# Editing an antibody against a DUF861 protein

The target is a DUF861 domain-containing protein from Alphaproteobacteria. Its site consists mostly of β-strands, with aromatic and aliphatic side chains beside a short acidic loop.

Target sequence: MTETRLDYERDGTTYVGEWAADVGAWRVHYDEWEFCHVLEGVCELTPDGGAPQRYTAGDSFVIEPGFSGVWRVVEPMRKRFVVRIG

Starting antibody Fv: VH: EVQLVESGAEVKKPGASVKVSCKASGYTSTERPIHWVRQAPGQRLEWMGWIYPLFNYAKYSQKFQDRVTITRDTSASTAYMELSSLRSEDTAIYYCARTSDDNNYPYYAIEGMKFAYWGQGTLVTVSS VL: QSALTQPASVSGSPGQSITISCTGTSSDIGEDNYISWFQQHPGKAPKLMLYDVSKRASGVSSRFSGSKSGNTASLTISGLQAEDEADYYCSSVNIRIIIVFGGGTKLTVL

All structures and binding effects described here are computed predictions, not laboratory measurements. Antibody residues carry HC or LC for the heavy or light chain, and unprefixed residues are the target's. Numbering is sequential along each chain. Each variant is made from, and compared with, the parent: the best design so far.

## CDR-H3 and the neighbouring loops

The first variant combines HC Y57K, Y105V and Y108F, and predicted binding is greatly improved. HC Lys57 retains the contact with Ile85 and adds a salt bridge to Glu32. HC Phe108 gives up a hydrogen bond to Trp71 but adds Trp26 to its aromatic neighbours, while HC Val105 loses that tryptophan. Charge pairing and nonpolar packing may both help, though no edit is isolated. This variant becomes the parent.

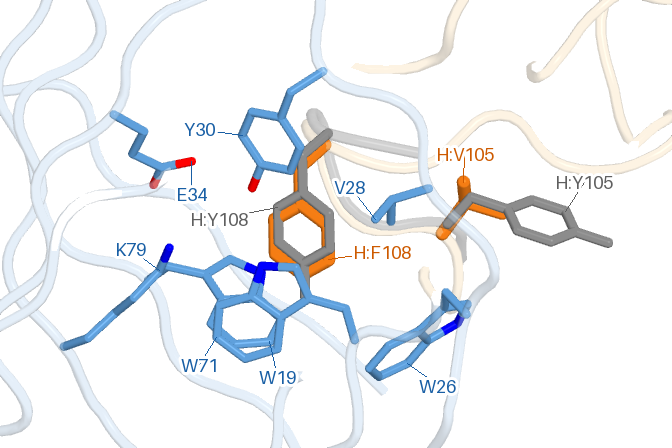
HC Y108F and Y105V, with old side chains gray and new ones orange, near target Trp19, Trp26, Tyr30 and Trp71 in blue. Dashes in these pictures mark polar contacts in a single prediction; the text goes by what most predictions agree on, which may be fewer bonds.

With HC N103D, Y107P and F108Y, the antibody is predicted to bind far worse. HC Tyr107 lay against Trp19 and Phe81 and hydrogen-bonded to Glu34 and Lys79, whereas proline only grazes Thr4. HC Asp103 loses the backbone bonding to Thr2, and HC Tyr108 trades its tryptophan contacts for Glu34.

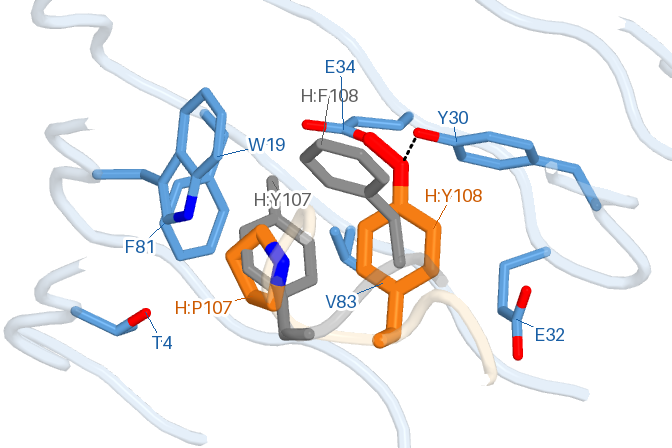
HC F108Y and Y107P near target Trp19, Tyr30 and Glu34.

HC P106I, Y107L and F108Y together are expected to reduce affinity sharply. In the parent, all three positions touch Trp19. The variant cannot be placed reliably, so disruption of that cluster is only an inference.

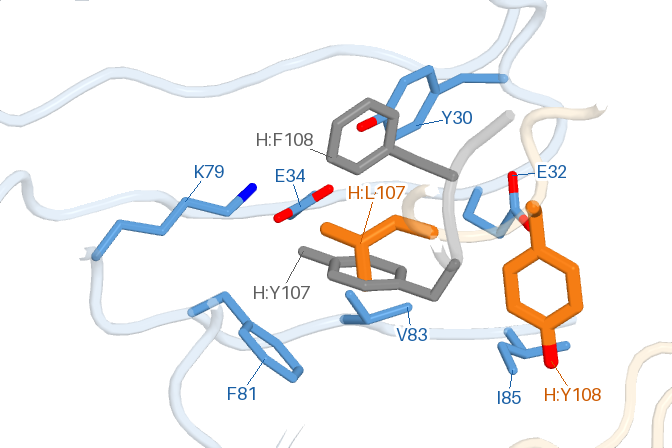
HC F108Y and Y107L beside target Tyr30, Glu34 and Lys79.

In CDR-H2, HC F55Y and N56S reduce predicted binding. HC Tyr55 keeps Tyr15 but exchanges Leu6 and Phe81 for Ile85, while the backbone of HC Ser56 hydrogen-bonds to Tyr15. The ring's added hydroxyl may suit this nonpolar patch poorly.

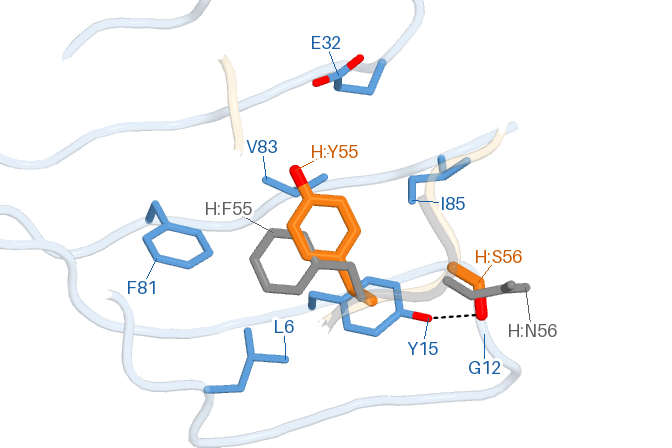
HC F55Y and N56S with target Leu6, Tyr15, Phe81 and Ile85.

A variant carrying HC K57Y, HC F108S and LC Y34I is predicted to bind much worse. The salt bridge to Glu32 becomes a hydrogen bond, and LC Ile34 loses an already faint contact. HC Ser108 hydrogen-bonds to Tyr30 but no longer reaches Trp19, Trp26 or Trp71, probably a poor exchange for a large ring.

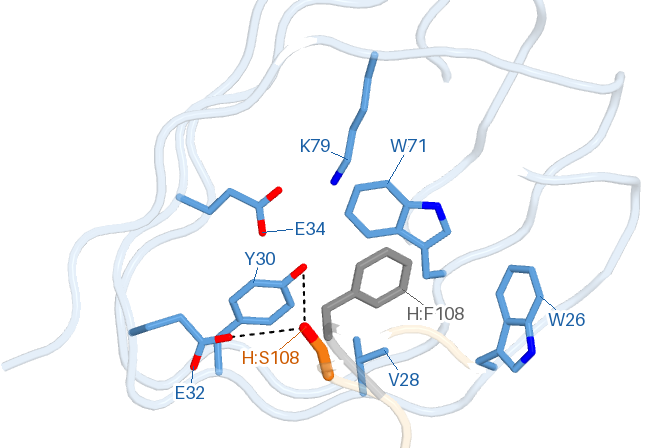
HC F108S among target Trp26, Val28, Tyr30 and Trp71.

After HC K59N, HC P106I and LC I95Q, predicted binding is greatly reduced. HC Lys59 and LC Ile95 had only glancing contacts. HC Ile106 still meets the tryptophans but leaves Thr2, as does the backbone of HC Asn103. The rigid proline may hold the loop in shape.

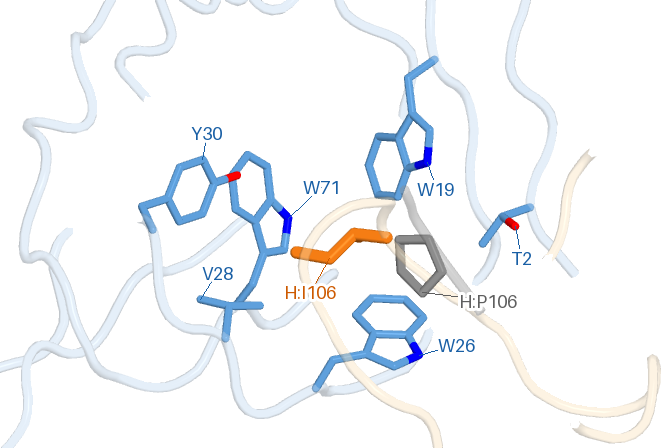
HC P106I near target Thr2, Trp19, Trp26 and Trp71.

## The strand surface beneath CDR-H2 and CDR-H3

HC L54Y with Y107W is expected to reduce affinity severely. In the parent, HC Leu54 rests on Thr4 and Leu6. The variant has no dependable structure, but both replacements are bulkier, and tryptophan lacks the hydroxyl suited to Glu34 and Lys79.

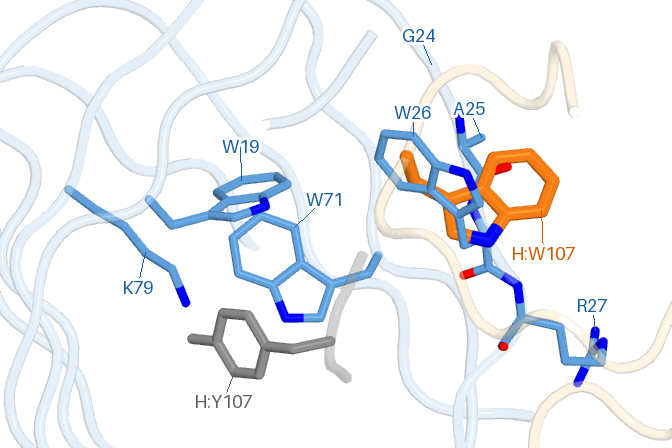
HC Y107W overlaid on the parent's pose, near target Trp19, Trp26 and Lys79.

The combination of HC L54K, F55S and Y107G is predicted to bind far worse. It removes side chains that covered Leu6, Tyr15, Trp19 and Phe81. Lost hydrophobic packing is a plausible cause, although the new arrangement is uncertain.

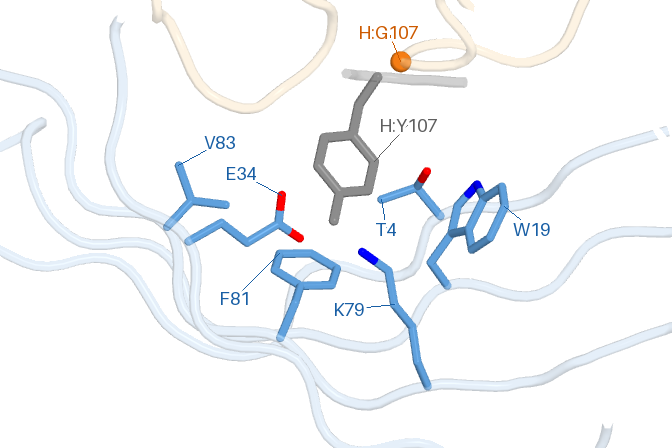
HC Y107G overlaid on the parent's pose, with target Trp19, Glu34 and Phe81.

With HC K57Y, Y107F and F108Y, predicted binding is strongly reduced. HC Phe107 touches Phe81 and Val83 but, lacking a hydroxyl, loses the hydrogen bonds to Glu34 and Lys79. That suggests a ring alone is insufficient. However, the Glu32 salt bridge also disappears and HC Tyr108 leaves the tryptophans, so the causes cannot be separated.

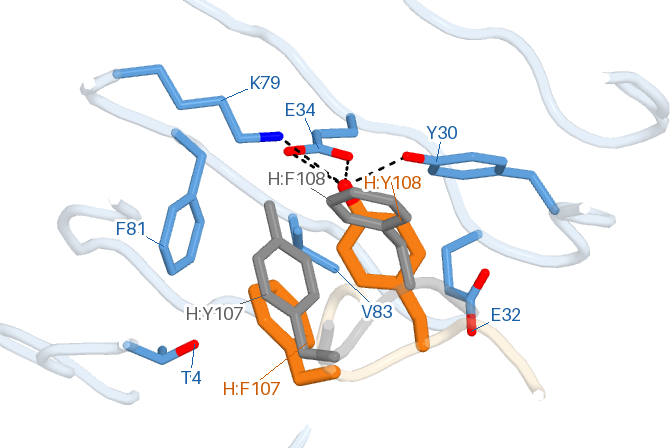
HC F108Y and Y107F beside target Tyr30, Glu34, Lys79 and Phe81.

HC L54V, N103Y and N104H yield a variant predicted to bind much worse. HC Val54 preserves the contacts with Thr4 and Leu6, but HC Tyr103 loses its backbone pairing with Thr2. HC His104 bonds to Thr2 in place of Met1 and Trp26. Altered hydrogen bonding at the target's N-terminus may be responsible.

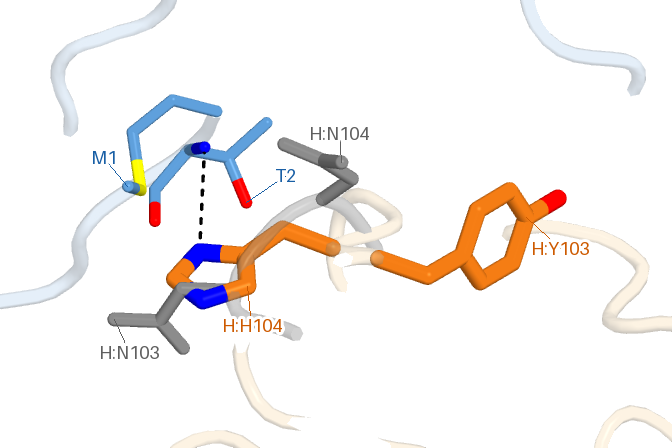
HC N104H and N103Y at target Met1 and Thr2.

Pairing HC F55K with A109L greatly reduces predicted binding. The parent's ring contacts Leu6, Tyr15 and Phe81, and its alanine sits against Trp26. No trustworthy pose emerges, leaving buried charge and crowding as possible explanations.

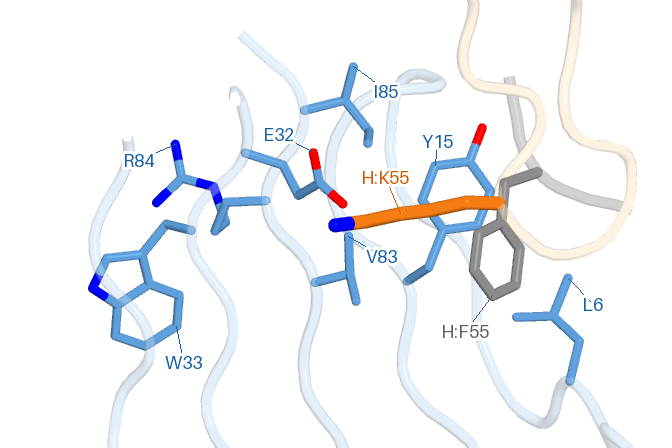
HC F55K overlaid on the parent's pose, near target Leu6, Tyr15 and Ile85.

HC F55A plus N103Q is expected to reduce affinity steeply. Alanine removes the ring from the Tyr15 patch, and glutamine lengthens a residue whose backbone paired with Thr2. The modelled complex is too uncertain to show which matters more.

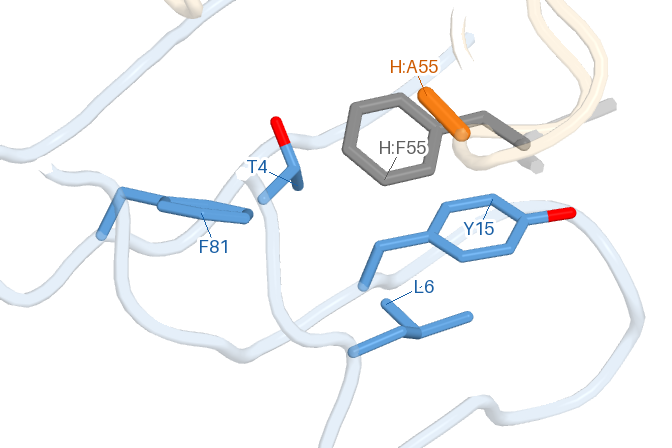
HC F55A overlaid on the parent's pose, with target Leu6, Tyr15 and Phe81.

The variant with HC N56L, Y107S and F108L is predicted to bind far worse. HC Asn56 only brushed Tyr15, so losing the rings beside Trp19 seems the likelier cause, though the new contacts are unresolved.

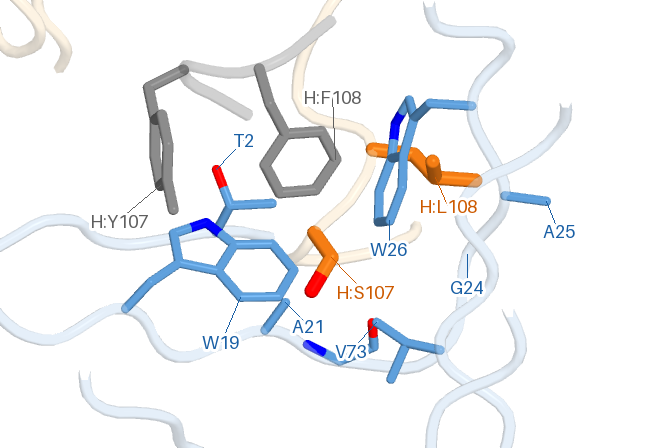
HC Y107S and F108L overlaid on the parent's pose, near target Trp19 and Trp26.

For HC F55N, HC Y107L and LC I97V, predicted binding is greatly reduced. Well-packed heavy-chain rings are removed, and the light-chain side chain lying along Arg27, Val28 and His29 is shortened. Less packing would be expected, but no reliable structure confirms it.

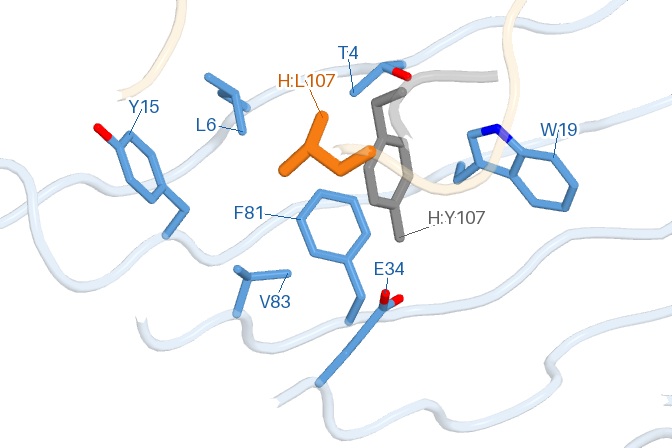
HC Y107L among target Trp19, Glu34, Phe81 and Val83.

## The interface rim and the Arg27 strand

HC Y52L and K114V are expected to enhance affinity. HC Tyr52 only skimmed Thr4, and neither new residue contacts the target consistently. HC Glu31 now packs against and hydrogen-bonds to Thr4, while HC Asn103 loses a bond to Thr2 and HC Ala109 leaves Trp26. The benefit appears indirect, perhaps through loop repositioning. Both edits pass into the new parent.

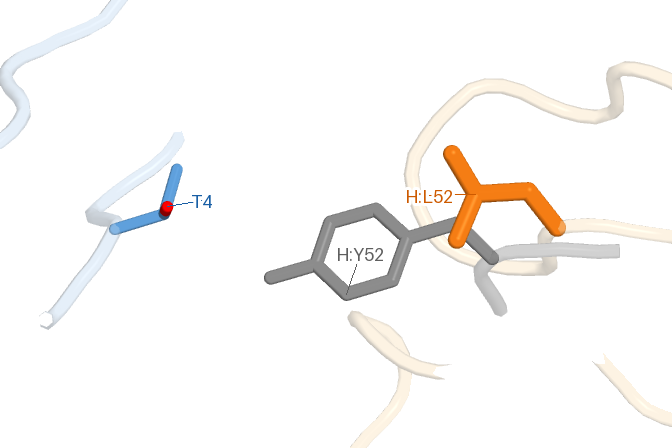
HC Y52L near target Thr4.

With HC F55L and K59Y, the antibody is predicted to bind much worse. In this parent, HC Phe55 contacts Tyr15, Phe81, Val83 and Ile85, and HC Lys59 forms a salt bridge with Asp31. The variant's placement is uncertain, but leucine offers less surface and tyrosine no positive charge.

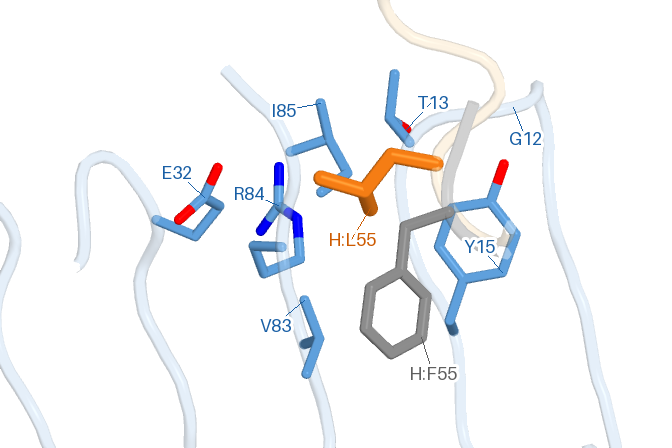
HC F55L overlaid on the parent's pose, beside target Tyr15, Val83 and Ile85.

HC N104Y and F108I sharply reduce predicted binding. HC Tyr104 keeps Met1 but loses the hydrogen bond to Thr2. HC Phe108, which in this parent pairs with the His29 backbone, gives way to an isoleucine that touches Val28, Tyr30 and Trp71 without that bond. HC Tyr107 also loses its packing against Glu34. Nonpolar contact alone apparently does not compensate.

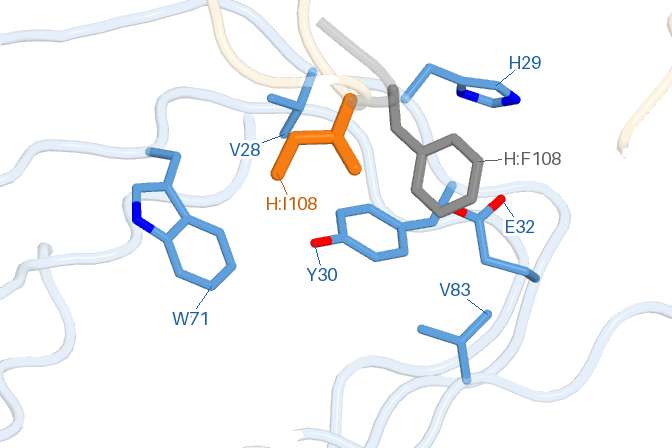
HC F108I with target Val28, His29, Tyr30 and Trp71.

After HC R32K, P33L and I110V, predicted binding is improved. Neither CDR-H1 position steadily contacts the target before or after, and HC Val110 preserves the packing and backbone bond with Arg27. Elsewhere, HC Val105 gains Trp26 and LC Ile95 gains Arg27, while HC Lys57 loses a salt bridge to Asp31. These shifts do not clearly explain the gain. All three edits are kept.

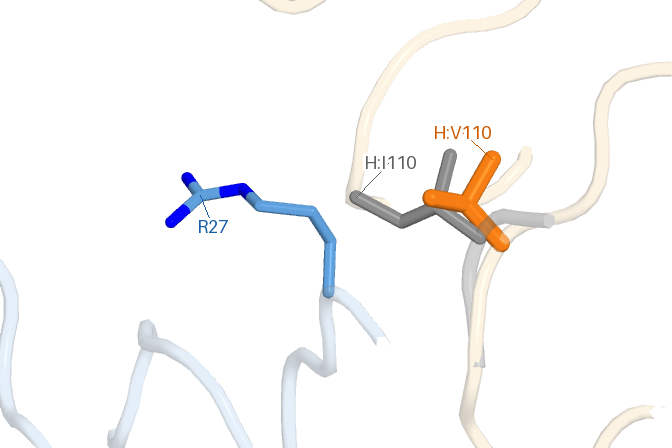
HC I110V beside target Arg27.

## The whole interface

The best design carries HC R32K, P33L, Y52L, Y57K, Y105V, Y108F, I110V and K114V. Its interface is modelled confidently, and it is predicted to bind far better than the starting antibody.

Final sequence: VH: EVQLVESGAEVKKPGASVKVSCKASGYTSTEKLIHWVRQAPGQRLEWMGWILPLFNKAKYSQKFQDRVTITRDTSASTAYMELSSLRSEDTAIYYCARTSDDNNVPYFAVEGMVFAYWGQGTLVTVSS VL: QSALTQPASVSGSPGQSITISCTGTSSDIGEDNYISWFQQHPGKAPKLMLYDVSKRASGVSSRFSGSKSGNTASLTISGLQAEDEADYYCSSVNIRIIIVFGGGTKLTVL

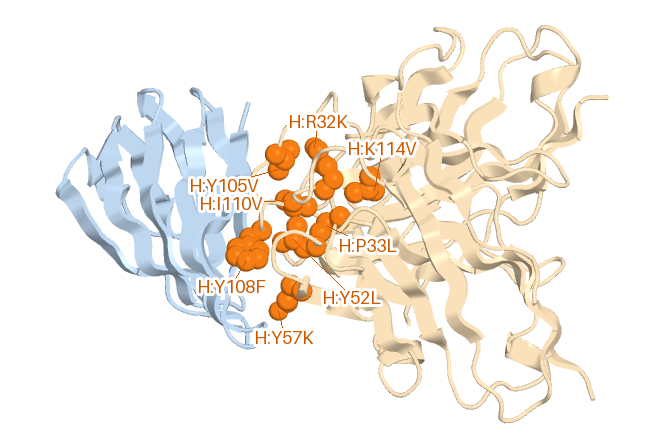
The final complex, with the target pale blue, the antibody pale orange and side chains that differ from the start as orange spheres.

The predictions favor an aromatic core with distinct roles: HC Phe55 on the nonpolar patch around Tyr15, HC Tyr107 against Trp19 while hydrogen-bonding to Glu34 and Lys79, and HC Phe108 beside Tyr30. Around it, they favor HC Leu54 on Thr4 and Leu6, HC Pro106 against the tryptophans, and positive HC Lys57 and HC Lys59 facing Glu32 and Asp31. Polar HC Glu31 and HC Asn104 engage the N-terminal strand, and the CDR-H3 backbone pairs with Arg27 and His29.

Because every variant combines edits, these preferences remain inferences. They argue against shrinking or adding polarity to the core phenylalanines, replacing HC Tyr107 or HC Pro106, or removing charge opposite the acidic loop. With that core in place, the predictions favor edits at its margins that leave the central packing and hydrogen bonds intact.